# Designing a nanobody against a bacterial anti-sigma factor antagonist

Target sequence: MAFNIESEIINNAAKLTLIGELDGGTAPLFKEKIEEVAQAEISKLVLMMDQLEYMSSAGLRILVFAKQKMGSGVEIFLVGTQEMVNDTIEQTGLHHSFHLVESYDFHS

Starting nanobody, numbered sequentially along the chain: QVQLQESGGGLVQPGGSLRLSCAASGSIGSFALLGWYRQDPGKGRELVALIFSDGTTYYAGSVKGRFTISRDNAKNTVYLEMSSLKPEDTAVYYCNAARADPGGRLEAFWGQGTQVTVSS

All structures and outcomes here are computed by a structural model and remain unverified by experiment.

## Variant 1

Problem: Binder A32 grazes target S57, while the backbones of binder T57 and G104 hydrogen-bond to target Q68 and Y54, respectively. Is predicted binding enhanced by A32→D, T57→I and G104→R?

Solution: Yes, enhanced, and this becomes the running best. D32 rests against target S57, and I57 keeps the backbone bond. R104 lies against target Y54 and forms a salt bridge with E21. That charge pairing plausibly helps, though the three mutations share the credit.

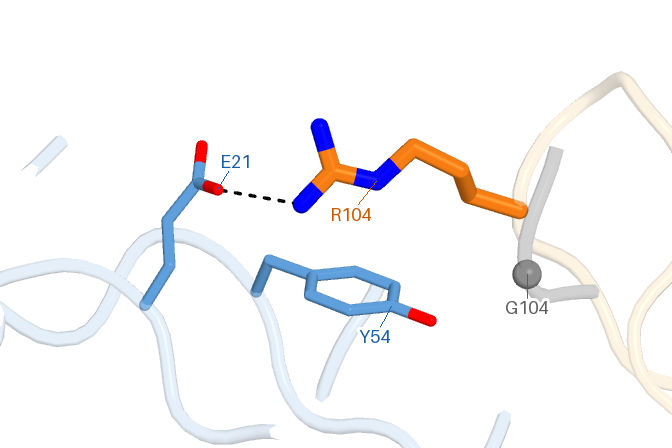
G104→R beside target E21 and Y54, with the old side chain gray, the new one orange and target residues blue. Each close-up shows one of several predicted models, with close polar atoms joined by dashes; the text follows the consensus of the predictions, so the two can differ.

## Variant 2

Problem: Binder Y58 contacts target V64 and L94 and hydrogen-bonds to S97. Binder R104 pairs with target E21. Are Y58→F and R104→K likely to be harmful to binding?

Solution: Yes, likely harmful here. F58 keeps the hydrophobic contacts but lacks the hydroxyl for target S97. The shorter K104 misses target E21 and only brushes Y54 and M84. Binder G103 gains a backbone bond to target Y54, apparently too little compensation.

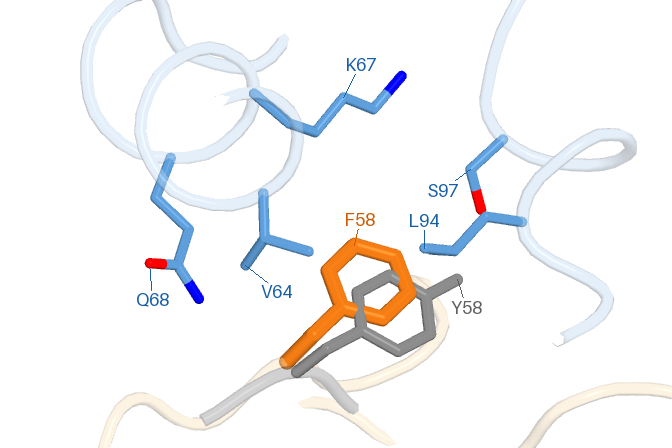
Y58→F with target V64, K67, Q68, L94 and S97.

## Variant 3

Problem: Binder G103, in CDR3, only skims target M84. Should G103→D be avoided?

Solution: Not necessarily; it is predicted to be neutral, and the running best stands. D103 also skims target M84, and its carboxylate seems to find no partner.

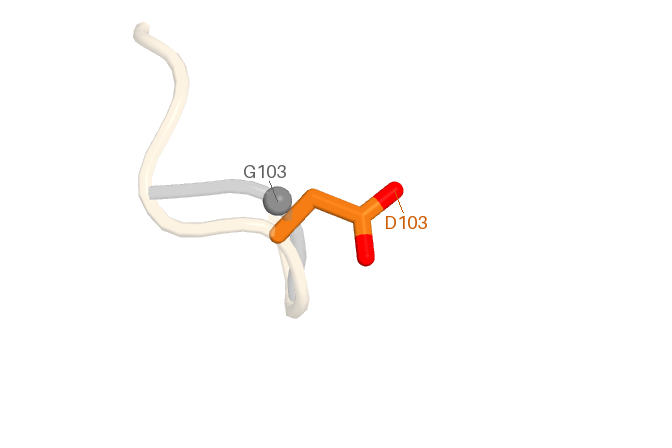
G103→D, with no target residue near enough to draw.

## Variant 4

Problem: Binder F52 covers target L60, R61 and V64, Y58 sits on V64, L94 and S97, and R104 pairs with E21. Could you check whether F52→V, Y58→L and R104→V give the target a stronger partner than the running best?

Solution: No, a far weaker one is predicted. V52 loses target L60, L58 moves toward K67 and Q68, and V104 forms no salt bridge. The nanobody shifts, and its L47 and L50 leave target L94. The smaller side chains probably cannot fill the space the rings occupied.

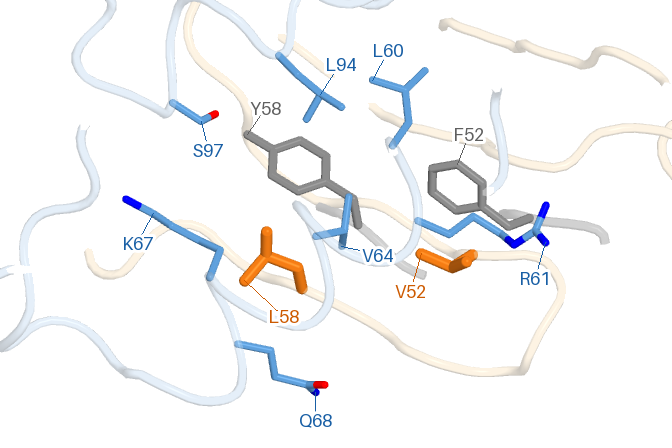
Y58→L and F52→V with target L60, R61, V64, K67, Q68, L94 and S97.

## Variant 5

Problem: Binder D54 and R104 form salt bridges with target R61 and E21, and the I57 backbone bonds to Q68. Give a verdict on D54→Y, I57→Q and R104→Y: tighter, looser, or same binding?

Solution: Much looser, the model predicts. Binder Y54 makes no lasting contact, Q57 hardly reaches target Q68, and Y104 retains only target Y54. Losing both salt bridges may contribute, as may binder L50 and Y58 slipping off target L94.

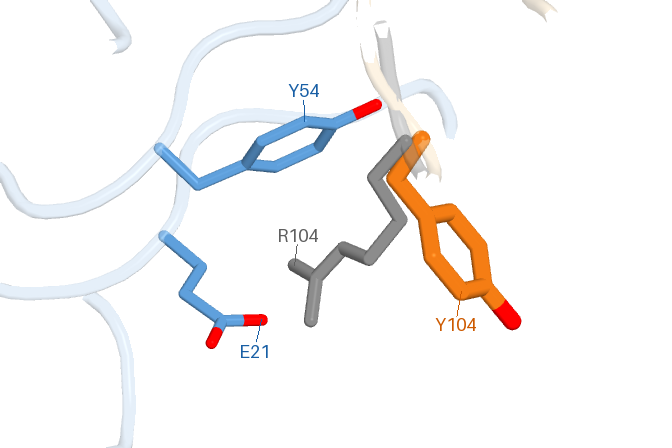
R104→Y near target E21 and Y54.

## Variant 6

Problem: Binder R104 touches target Y54 and pairs with E21. Say we engineer R104→W into the binder. Gain, loss, or no real change in binding?

Solution: A predicted loss. W104 still lies against target Y54 but cannot form the salt bridge. This lone mutation suggests that the charge pair is useful in the current design.

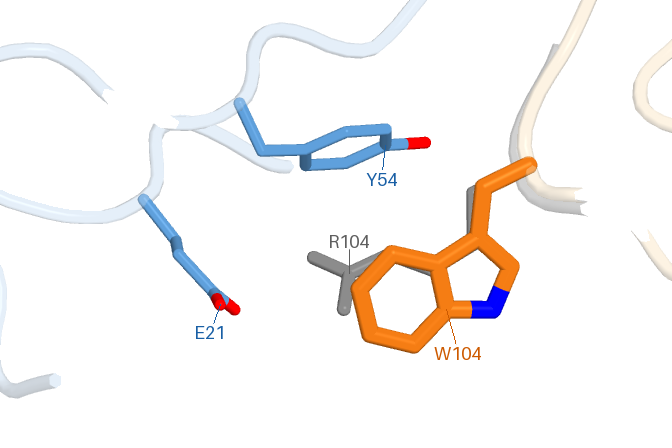
R104→W near target E21 and Y54.

## Variant 7

Problem: Binder D32 rests on target S57. Binder L106 contacts target T88 and bonds to Q91 through its backbone. Is predicted binding enhanced by D32→F and L106→M?

Solution: No, diminished. F32 reaches target S57 and L60, and M106 touches T88 and T92 but drops the Q91 bond. Binder F52 loses target L60, and binder L47 and L50 lose L94, so the new contacts may come at the expense of better ones.

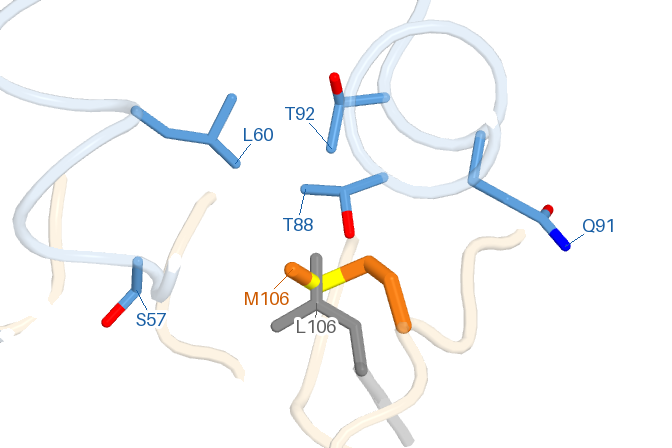
L106→M with target S57, L60, T88, Q91 and T92.

## Variant 8

Problem: Binder R104 pairs with target E21, while R105 lies on M84 and pairs with D87. Are R104→Y and R105→Y likely to be harmful to binding?

Solution: Yes, likely harmful. The tyrosines keep contact with target Y54 and M84, but both salt bridges vanish. Two neutral rings probably suit this acidic stretch less well than two arginines.

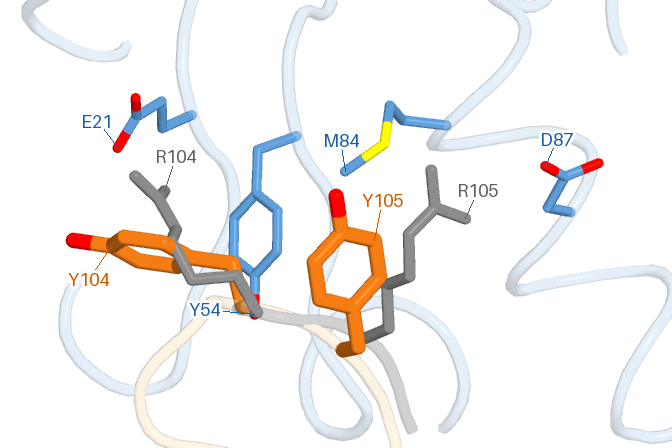
R104→Y and R105→Y with target E21, Y54, M84 and D87.

## Variant 9

Problem: Binder D54 pairs with target R61, Y58 covers V64, L94 and S97, and L106 engages T88 and Q91. Should D54→T, Y58→A and L106→A be avoided?

Solution: Yes, predicted binding drops sharply. T54 and A58 scarcely reach the target, and A106 touches target T88 and Q91 without the backbone bond. The nanobody repositions, taking its L47 and L50 off target L94. Trimming three side chains likely removes too much support.

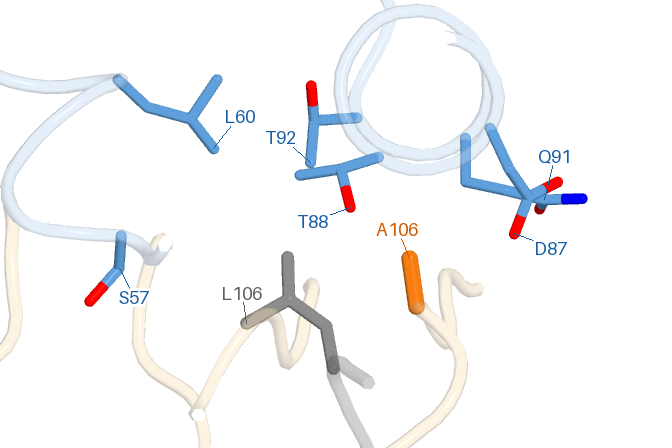
L106→A with target S57, L60, D87, T88, Q91 and T92.

## Variant 10

Problem: Binder A100, in CDR3, has no lasting contact with the target. Does A100→D give the target a stronger partner than the running best?

Solution: Yes, a stronger partner is predicted, and it becomes the running best. D100 nestles against target S56 and S57, hydrogen-bonding to both the backbone and side chain of S57. A carboxylate is a good acceptor for backbone NH and serine hydroxyl groups, which likely explains this single mutation's benefit.

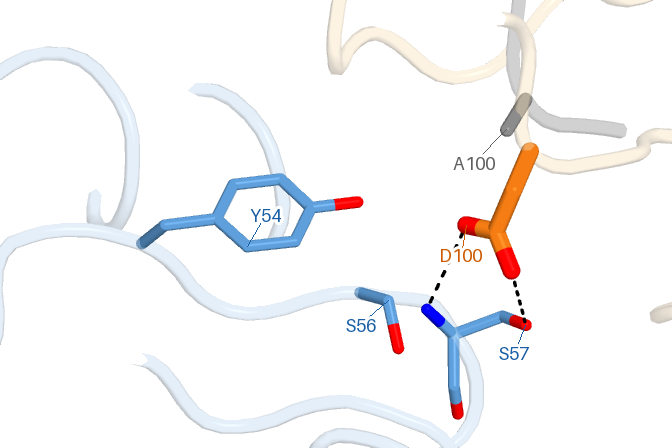
A100→D beside target Y54, S56 and S57.

## Variant 11

Problem: Binder Y58 still hydrogen-bonds to target S97, and R104 still pairs with E21. With D100 now present, what is the verdict on Y58→F and R104→K: tighter, looser, or same binding?

Solution: Tighter, by prediction, and both mutations join the running best. F58 contacts target V64, L94 and S97 without the hydrogen bond. Unlike in variant 2, K104 keeps the salt bridge to target E21 and the contact with Y54. Perhaps D100 steadies CDR3 so that lysine can reach.

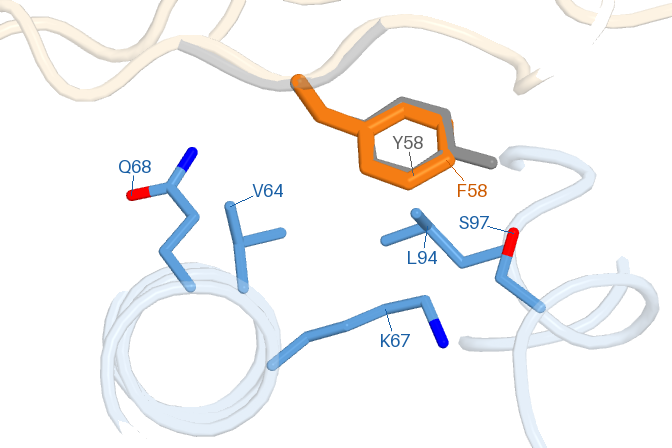
Y58→F with target V64, K67, Q68, L94 and S97.

## Variant 12

Problem: Binder D32 touches target S57, F52 covers L60, R61 and V64, and F58 covers V64, L94 and S97. Say we introduce D32→L, F52→Y and F58→L. Gain, loss, or no real change in binding?

Solution: A large predicted loss. L32 keeps target S57, but Y52 holds only R61, and L58 trades L94 and S97 for Q68. Binder L47 also leaves target G93 and L94. Poorer coverage of the hydrophobic patch is a likely cause.

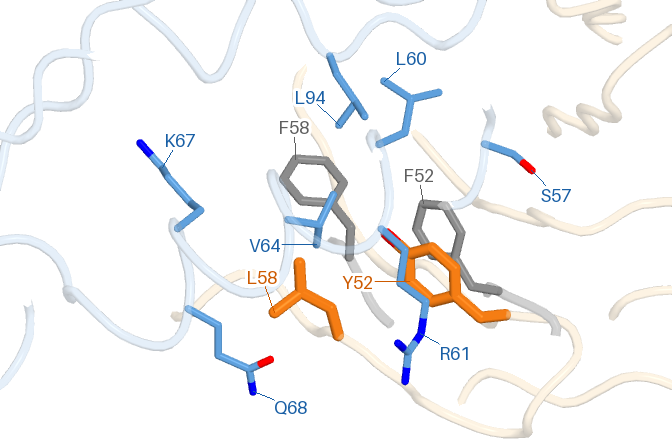
F52→Y and F58→L with target S57, L60, R61, V64, K67, Q68 and L94.

## Variant 13

Problem: Binder L50 touches target L94, F52 spans L60, R61 and V64, and L106 bonds to Q91. Is predicted binding enhanced by L50→I, F52→Y and L106→I?

Solution: No, diminished. The nanobody shifts: I50 leaves target L94, Y52 again holds only R61, and I106 touches T88 and Q91 without the backbone bond. These conservative swaps alter branching or add a hydroxyl, suggesting that exact shape matters.

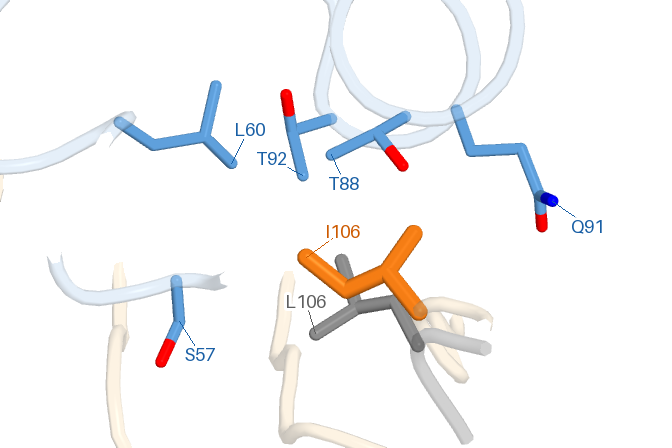
L106→I with target S57, L60, T88, Q91 and T92.

## Variant 14

Problem: Binder F52 sits on target L60, R61 and V64, while A108 grazes Q91. Are F52→D and A108→L likely to be harmful to binding?

Solution: Yes, likely very harmful. D52 gains a salt bridge to target R61 but abandons L60 and V64, and binder D54 and T56 lose their packing against R61. L108 now rests on target Q91. An extra charge pair seems a poor substitute for the ring's hydrophobic contacts.

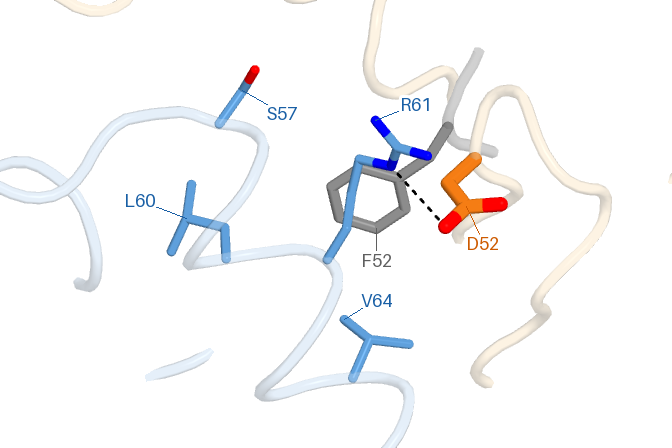
F52→D with target S57, L60, R61 and V64.

## Variant 15

Problem: Binder F58 covers target V64, L94 and S97, L106 bonds to Q91, and A108 brushes that same residue. Should F58→K, L106→W and A108→P be avoided?

Solution: Yes, predicted binding drops steeply. K58 keeps target V64 and L94 and hydrogen-bonds to S97. W106 spreads across target S57, L60, T88, Q91 and T92 but loses the backbone bond. P108 makes no stable contact, and binder L47 leaves target L94. The contacts alone do not explain so large a drop.

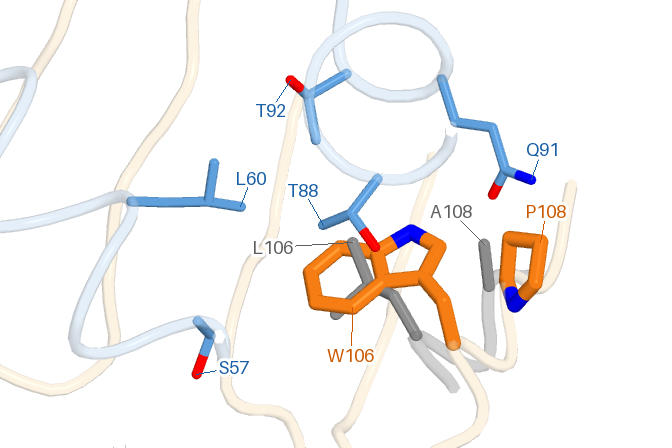
L106→W and A108→P with target S57, L60, T88, Q91 and T92.

## Variant 16

Problem: Binder K104 pairs with target E21 and touches Y54. Could you check whether K104→Y gives the target a stronger partner than the running best?

Solution: No, a roughly equivalent one is predicted, so K104 stays. Y104 gives up the salt bridge but contacts both target Y54 and M84. The added packing, absent in variants 5 and 8, may offset the lost charge.

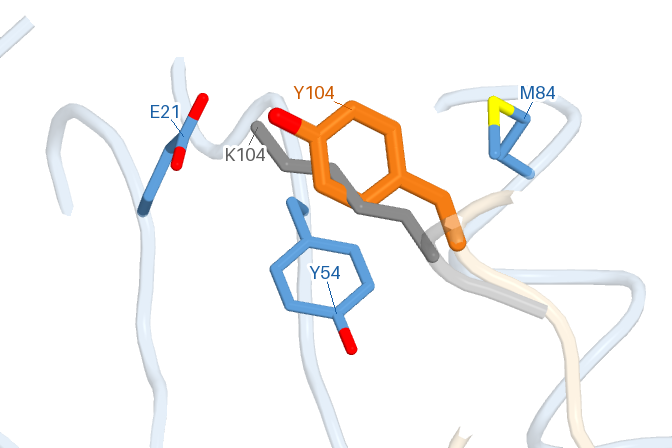
K104→Y with target E21, Y54 and M84.

## Variant 17

Problem: Binder F52 covers target L60, R61 and V64, the I57 backbone bonds to Q68, and D100 bonds to S57. Give a verdict on F52→W, I57→V and D100→N: tighter, looser, or same binding?

Solution: Much looser, according to the model. N100 preserves the hydrogen bonds to target S57. W52 bonds to that residue's backbone but loses target L60, V57 disengages, and binder L50 leaves target L94. The larger ring may disturb CDR2, though its effect is not isolated.

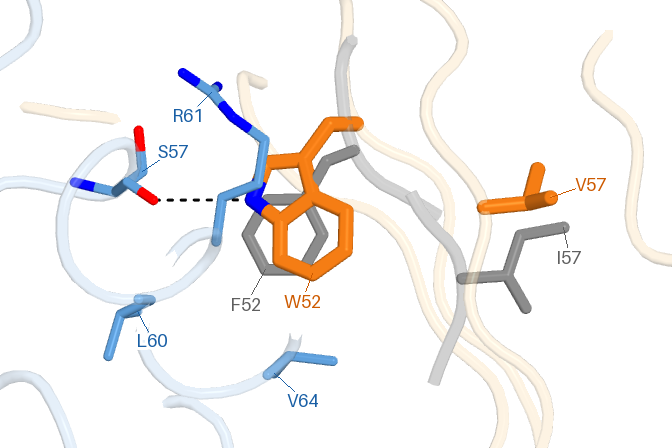
F52→W and I57→V with target S57, L60, R61 and V64.

## Variant 18

Problem: Binder A98 has no stable contact, R105 now only grazes target M84, and A108 skims Q91. Say we engineer in A98→K, R105→Y and A108→E. Gain, loss, or no real change in binding?

Solution: No real change is predicted, and none is kept. K98 reaches target Q91 and T92, Y105 lies on M84 and hydrogen-bonds to D87, and E108 touches Q91. The cost of shedding water from these polar groups may cancel the new contacts.

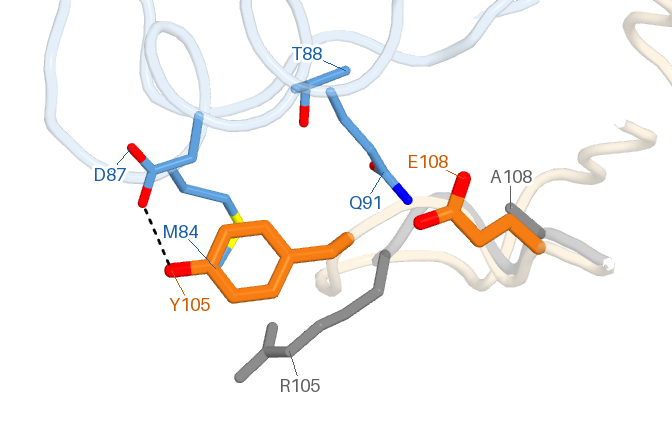
R105→Y and A108→E with target M84, D87, T88 and Q91.

## The best design and what the target wants

Variant 11 is the overall best, carrying A32→D, T57→I, Y58→F, A100→D and G104→K. It is predicted to bind far better than the starting nanobody, with a confidently modelled interface.

Final sequence: QVQLQESGGGLVQPGGSLRLSCAASGSIGSFDLLGWYRQDPGKGRELVALIFSDGTIFYAGSVKGRFTISRDNAKNTVYLEMSSLKPEDTAVYYCNAARDDPGKRLEAFWGQGTQVTVSS

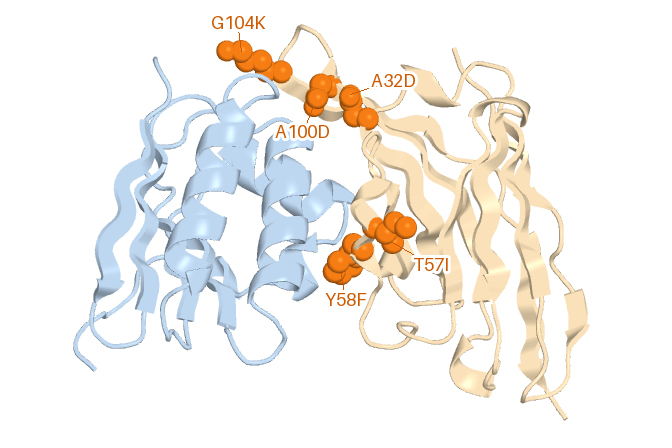
The final complex, with the target pale blue, the binder pale orange and side chains that differ from the start as orange spheres.

The predictions favor a closely fitted hydrophobic center. Binder F52 covers target L60, R61 and V64, and an aromatic ring at binder 58 covers target V64 and L94. Binder L47 and L50 also meet target L94, while framework Y37 bonds to the backbone of target T92.

Around this center, they favor well-placed polar partners: aspartate at binder 100 for target S56 and S57, aspartate at 54 for target R61, and lysine or arginine at 104 for target E21. Tyrosine at 104 does about as well when it also reaches target M84. Binder I57 and L106 supply backbone bonds to target Q68 and Q91, and D32 rests on target S57.

The predictions argue against replacing binder F52, D54 or L106, putting a non-aromatic residue at 58, or pulling the binder off target L94, although these warnings all come from combined mutations. Extra contacts alone do not ensure better predicted binding, and the same mutations can fare differently once a nearby position changes.